User: The target is a Streptomyces phosphotransferase, possibly a single domain: MTPDDDKEITALAGTLMRAYGLEPAEVTQIHGGTSTDNYRVTTHDGGVPWFAKVYRDVAQLPRERAAVELAEYARHGAVPVPAVRRTVDGDLVEAGGRLSMSLWEYIPDVHTAEGPMTNDRWRPGG
The starting minibinder has 66 residues: SLRVLIVRNKDDTLSMYVYADDDEDEDDASSIIARWRIPGANEDKLIKVLKKRGIKDSQIRVVDDD

A model of the two together, with the target as the first chain:
Amino acid sequence: MTPDDDKEITALAGTLMRAYGLEPAEVTQIHGGTSTDNYRVTTHDGGVPWFAKVYRDVAQLPRERAAVELAEYARHGAVPVPAVRRTVDGDLVEAGGRLSMSLWEYIPDVHTAEGPMTNDRWRPGG
Amino acid sequence: SLRVLIVRNKDDTLSMYVYADDDEDEDDASSIIARWRIPGANEDKLIKVLKKRGIKDSQIRVVDDD
Repeated sequence: MTPDDDKEITALAGTLMRAYGLEPAEVTQIHGGTSTDNYRVTTHDGGVPWFAKVYRDVAQLPRERAAVELAEYARHGAVPVPAVRRTVDGDLVEAGGRLSMSLWEYIPDVHTAEGPMTNDRWRPGG
Repeated sequence: SLRVLIVRNKDDTLSMYVYADDDEDEDDASSIIARWRIPGANEDKLIKVLKKRGIKDSQIRVVDDD
């Protein structure tokens, strides 16, 4: 763990407490994010784990928010994507503080769907 | 705009990938902004929901995993 990773985990813990009302116990980084730093978060009360997506590039936040909104729209249409936990103010994405992030229920097989995803799978002959 | 890639996995699940790109640069999608794995039986429902949200057919691609 580098000093920059330690600073982010510290900021994540503070954001979870302030914006989500959670008391994190363990924070474990999950590999495979291309534009986000992803974490599994447990809490001291022993509830279900959470999946935290920390956005690296604030300029991309409107696009990230659009993806969260799409997922929630799909979930309300009965597509079984993980639920998004809203902030204490009711927002789908926390922004404007030390970190910009979204928080999701942790489902091991769902969030770890790290397929071999490259731009060539989107384009023909990829 | 958003683009959605749906990959049919061999284990009868789908991997749903959401991309954001700048307009007019569809061939070099910028970054994957979200990904989820869901049961495969949801393919038709997912596509209907995306279209109801306003995602056009040209913004959705379905492929089989090798």
Where does it sit?

Model: Its third strand runs beside target V110, and its helix covers the target's L70 to P80 stretch. Its first two strands reach target M117 and W122. All structures and outcomes here are computed, and none has experimental support.

User: What does R3F/Y17L/I38M/D66N do to the binder?

Model: Binder R3 touches target W122, Y17 meets target M117, I38 covers target P80 and V81, and D66 is free. The set is computed to be favorable and becomes the working design. The binder shifts, with L17 keeping target M117, M38 keeping target V81 and F3 losing contact. These contacts don't explain the gain.

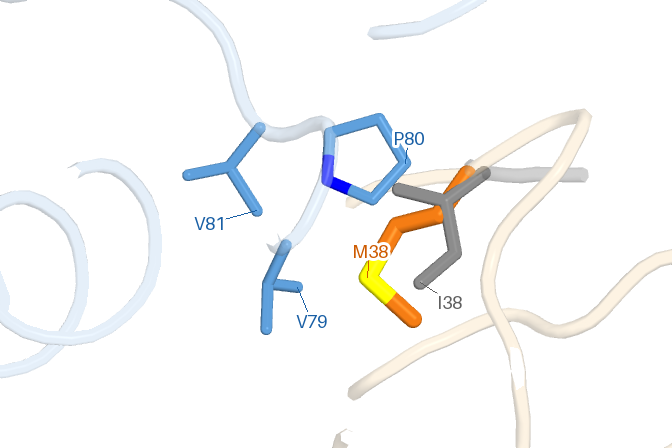
I38M beside target V79, P80 and V81, with the old side chain gray, the new orange and the target blue. Dashes in these pictures mark polar contacts in a single prediction; the text goes by what most predictions agree on, which may be fewer bonds.

User: And S15F/N42Y?

Model: Neither strand residue S15 nor helix residue N42 now has a steady partner. This is a predicted gain, and both mutations carry forward. Y42 rests on target P80 and F15 grazes target T112. Extra surface coverage may help, though neither mutation is isolated.

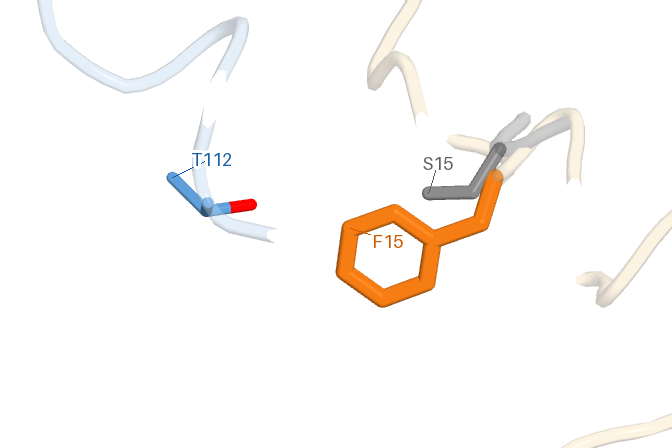
S15F beside target T112.

User: What about L2R/P39M/R53K/R61F?

Model: Binder L2 and R53 share target L70, P39 skims target P80, and R61 hydrogen-bonds to target R123's backbone. A large predicted loss results. The binder moves and R2 leaves target L70, while K53 retains it. Charge at position 2 may suit this nonpolar patch poorly.

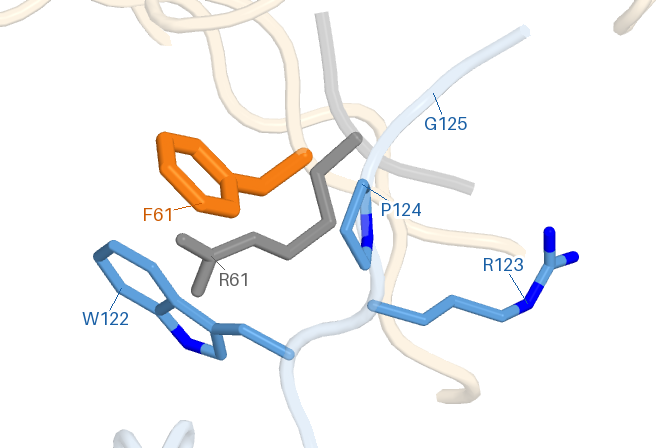
R61F near target W122, R123 and P124.

User: How does D27H/A29P fare?

Model: In this binder loop, D27 has no lasting contact and A29 brushes target R123. The prediction is essentially unchanged, so the working design stays. Both new residues only skim the surface around target W122, probably too lightly to matter.

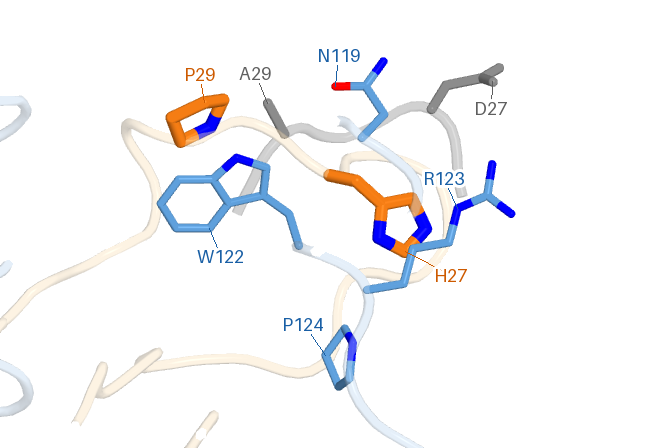
A29P/D27H near target N119, W122 and P124, with the old binder laid onto the new pose.

User: What happens with D27H/I33L/R35G/W36F?

Model: D27 is free. On the third strand, I33 meets target K53, R63, E64 and A67, R35 grazes the region around target T112, and W36 sits among target A71, V81, P82, W104 and V110. The round is computed to be favorable and is adopted. L33 and F36 keep the same partners, while G35 forms a backbone hydrogen bond with target T112. Glycine may let the strand lie closer, extending the pairing of binder R37 with target V110, but its share is not isolated.

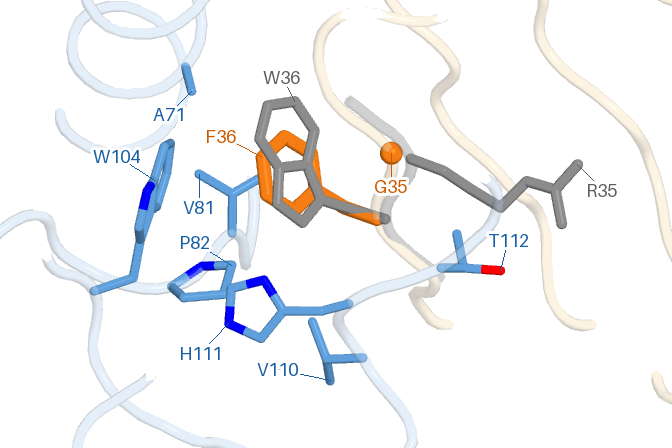
W36F/R35G among target V81, P82, W104, V110 and T112.

User: And V7H/I32V/A34Q/L46M?

Model: V7 contacts target W122, I32 target E114 and M117, and L46 target V79, while A34 brushes target K53. This is computed to be strongly unfavorable. Q34 reaches target W104, but the binder shifts, H7 and V32 lose those old partners, and the backbone bonds to target V110 and T112 break. That lost pairing likely outweighs the added contacts.

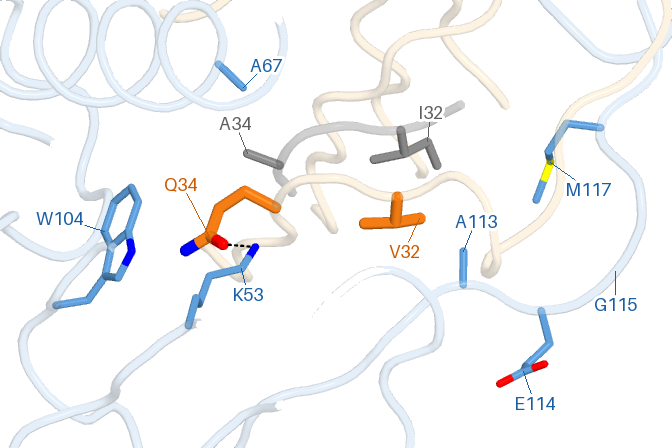
I32V/A34Q near target K53, W104, E114 and M117.

User: What does L2M/I32S give?

Model: L2 lies against target A66 and L70, and loop residue I32 against target E114 and M117. The predicted result is level, and neither is kept. M2 adds target A67 while S32 loses contact, so the changes may offset each other.

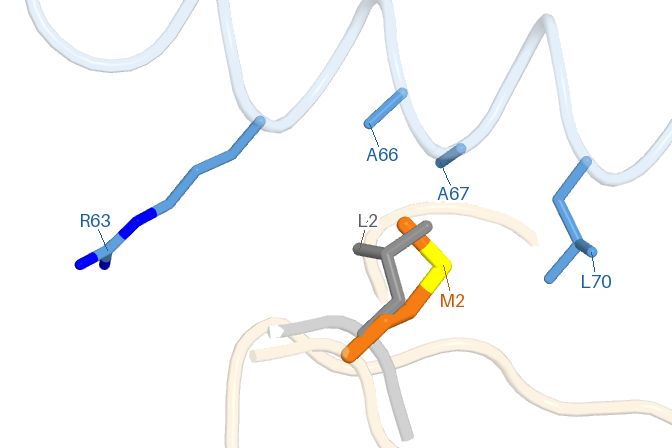
L2M beside target A66, A67 and L70.

User: How about E26I/R37K/P39A/V49R?

Model: E26 is free, R37 pairs with target V110, P39 grazes target P80, and V49 nestles among target Y73, A74, G77 and V79. The predicted loss is large. The binder moves, R49 loses target V79, and the backbone bonds to target V110 and T112 vanish. A long, charged arginine may fit valine's compact site badly, though the strand mutations could also contribute.

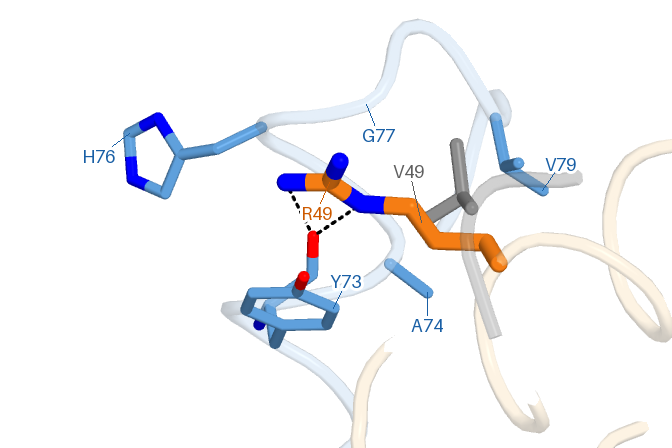
V49R among target Y73, A74, G77 and V79.

User: And Y19F/D21A/M38L/Y42A?

Model: Y19 touches target M117, D21 is free, and M38 and Y42 share target P80. There is no clear predicted change, and the working design stands. F19 adds target W122, while L38 and A42 both retain target P80, suggesting that this proline accepts various nonpolar neighbors.

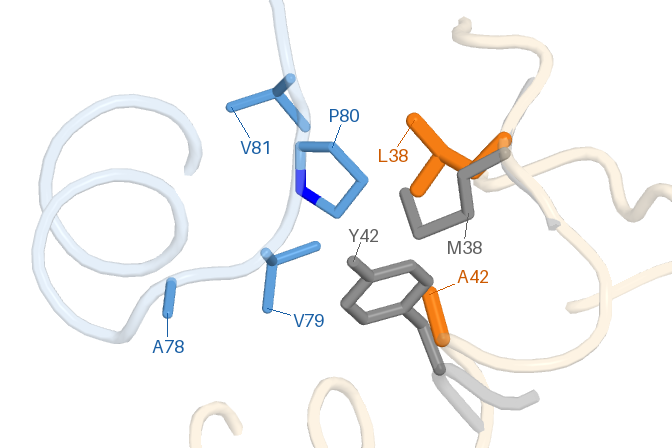
M38L/Y42A beside target V79, P80 and V81.

User: What comes of M16F/I32L/K45R/K52Y?

Model: M16 skims target V81 and K52 target Y73, while I32 meets target E114 and M117, and K45 target A78. The computed outcome is a tie, so nothing carries forward. F16 settles on target V81 and R45 bonds to target G77's backbone, but L32 loses its partners, perhaps cancelling any benefit.

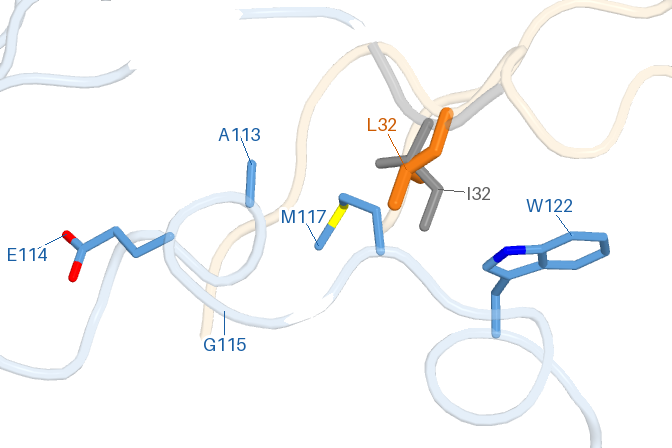
I32L near target E114 and M117.

User: What about V4L/L17K/F36M/L46I?

Model: V4 grazes target L70, L17 skims target T112 and A113, F36 fills the pocket by target W104, and L46 meets target V79. A large predicted loss follows. In a shifted pose, I46 keeps its partner, but M36 retains only target P82 and V110. Flexible methionine probably fills the pocket less well than a ring.

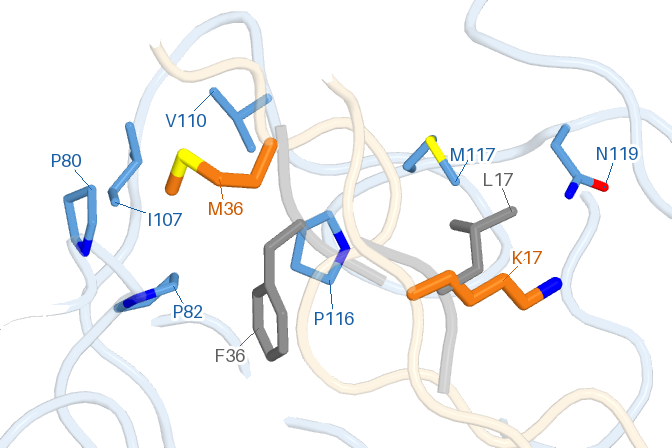
F36M/L17K near target P82, V110 and M117.

User: And D23V/Y42A?

Model: Loop residue D23 has no steady partner, and Y42 lies on target P80. The pair is computed to be neutral and is not retained. V23 stays free and A42 still reaches the proline, so the tyrosine ring appears dispensable.

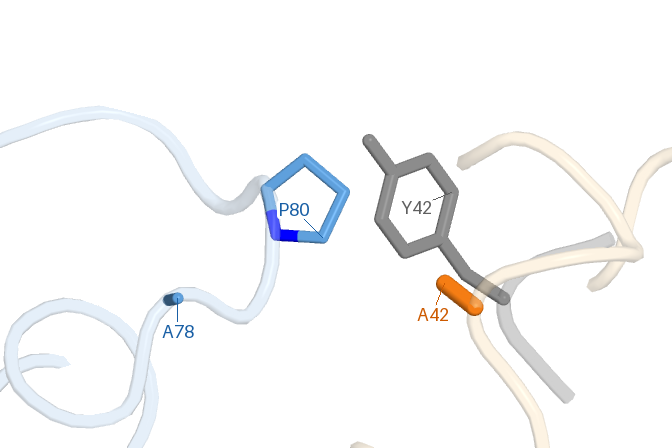
Y42A beside target A78 and P80.

User: How does F15D/Y19F/Y42A/R53A do?

Model: F15 contacts target T112, Y19 target M117, Y42 target P80, and R53 target L70 and Y73. The prediction hardly moves, leaving the working design in place. A53 loses target L70, while D15 forms a salt bridge with target R121 that may compensate for reduced packing.

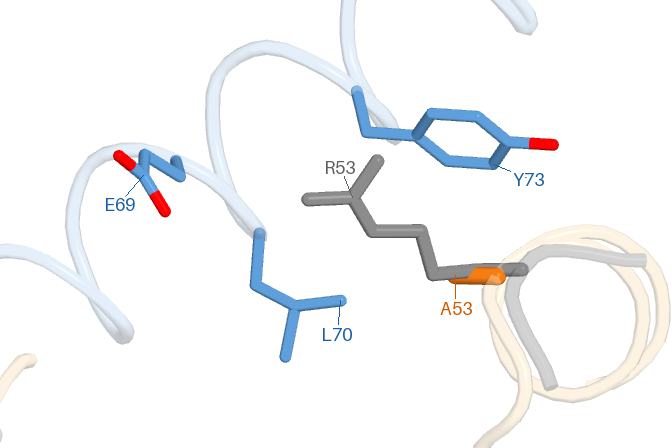
R53A near target E69, L70 and Y73.

User: What does L17M/Y19H/F36E/D64L do?

Model: L17 brushes target T112 and A113, Y19 meets target M117, F36 occupies its pocket, and D64 is free. These mutations are computed to be highly unfavorable. The binder shifts, M17 and H19 lose contact, and E36 leaves the pocket, only grazing target I107. The cost of burying a carboxylate among nonpolar residues is a likely cause.

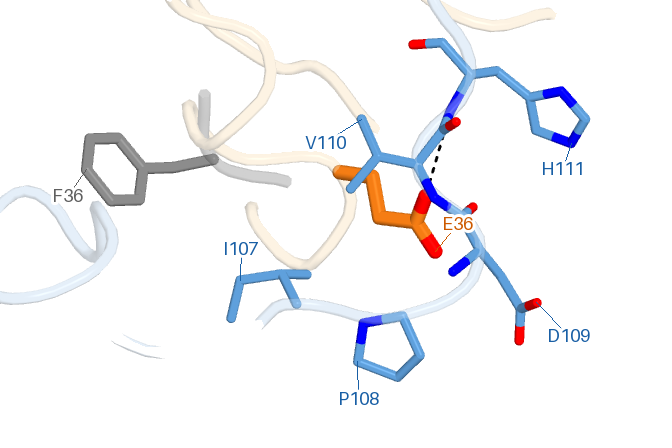
F36E near target I107 and V110, with the old binder laid onto the new pose.

User: And L2W/A20L/V49S/R53Q?

Model: All four face one target helix, with L2 and R53 on its L70, A20 on its R63, and V49 by its Y73 and A74. The round brings a large predicted loss. No reliable pose emerges, so new contacts are unknown. Crowding at binder positions 2 and 20, or a polar serine at 49, could be responsible.

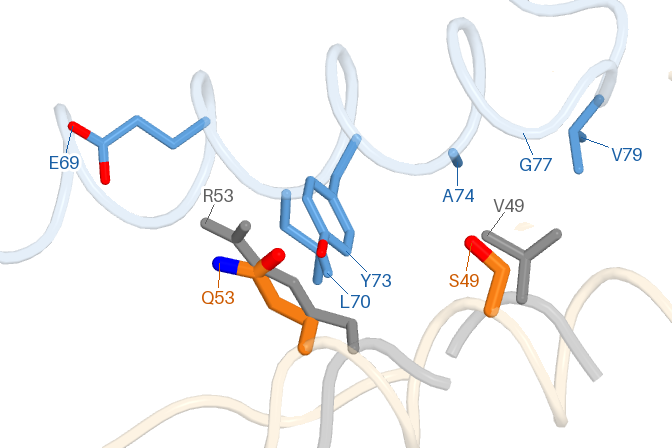
V49S/R53Q with target L70, Y73, A74 and V79.

User: What about F15Q/Y19W/F36V/V49L?

Model: F15 touches target T112, Y19 target M117, F36 the pocket by target W104, and V49 the hollow by target A74. This is computed to be strongly unfavorable. W19 adds target W122, but V36 keeps only target V81 and P82, and L49 loses target A74 and V79. Valine may be too small for one site and leucine too long for the other.

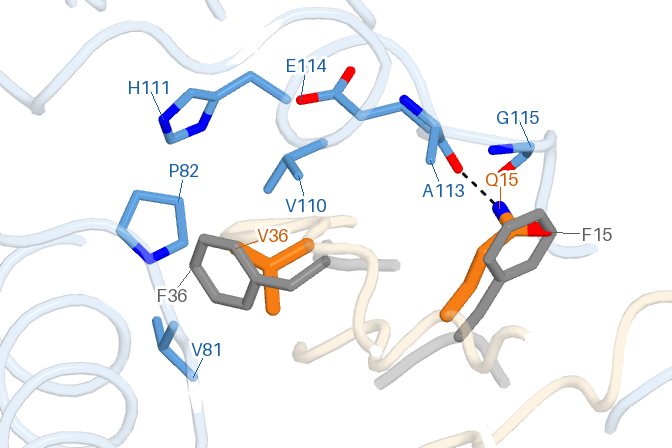
F36V/F15Q near target V81, P82, V110 and E114.

User: Which design is best overall?

Model: The working design from round five, carrying R3F/S15F/Y17L/D27H/I33L/R35G/W36F/I38M/N42Y/D66N, is a large predicted gain over the start, with a confidently modelled interface: SLFVLIVRNKDDTLFMLVYADDDEDEHDASSILAGFRMPGAYEDKLIKVLKKRGIKDSQIRVVDDN

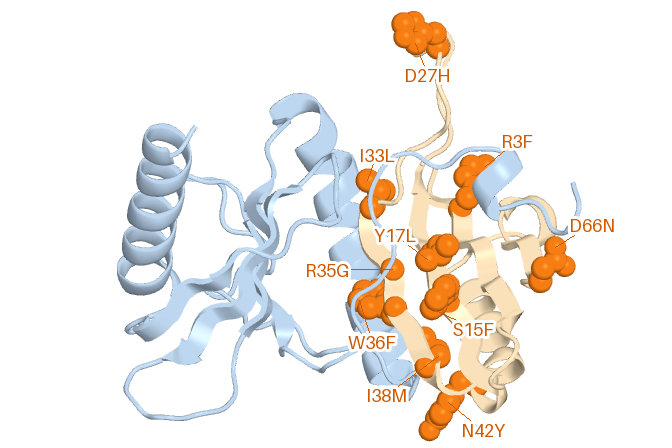
The final complex, with the target pale blue, the binder pale orange and side chains that differ from the start as orange spheres.

User: What does this target want from a binder?

Model: The predictions favor an aromatic ring at binder position 36, in the pocket by target W104, flanked by G35 and R37 pairing with the target's backbone. They also favor compact V49 and nonpolar side chains at binder positions 2 and 33 along the target helix. Binder positions 15, 32, 38, 42 and 53 appear more tolerant.

Because mutations come in groups, individual roles are inferences. With that caution, the predictions argue against charge at binder position 2, longer or polar residues at 49, nonaromatic residues at 36, and changes that pull the third strand away from target V110 and T112.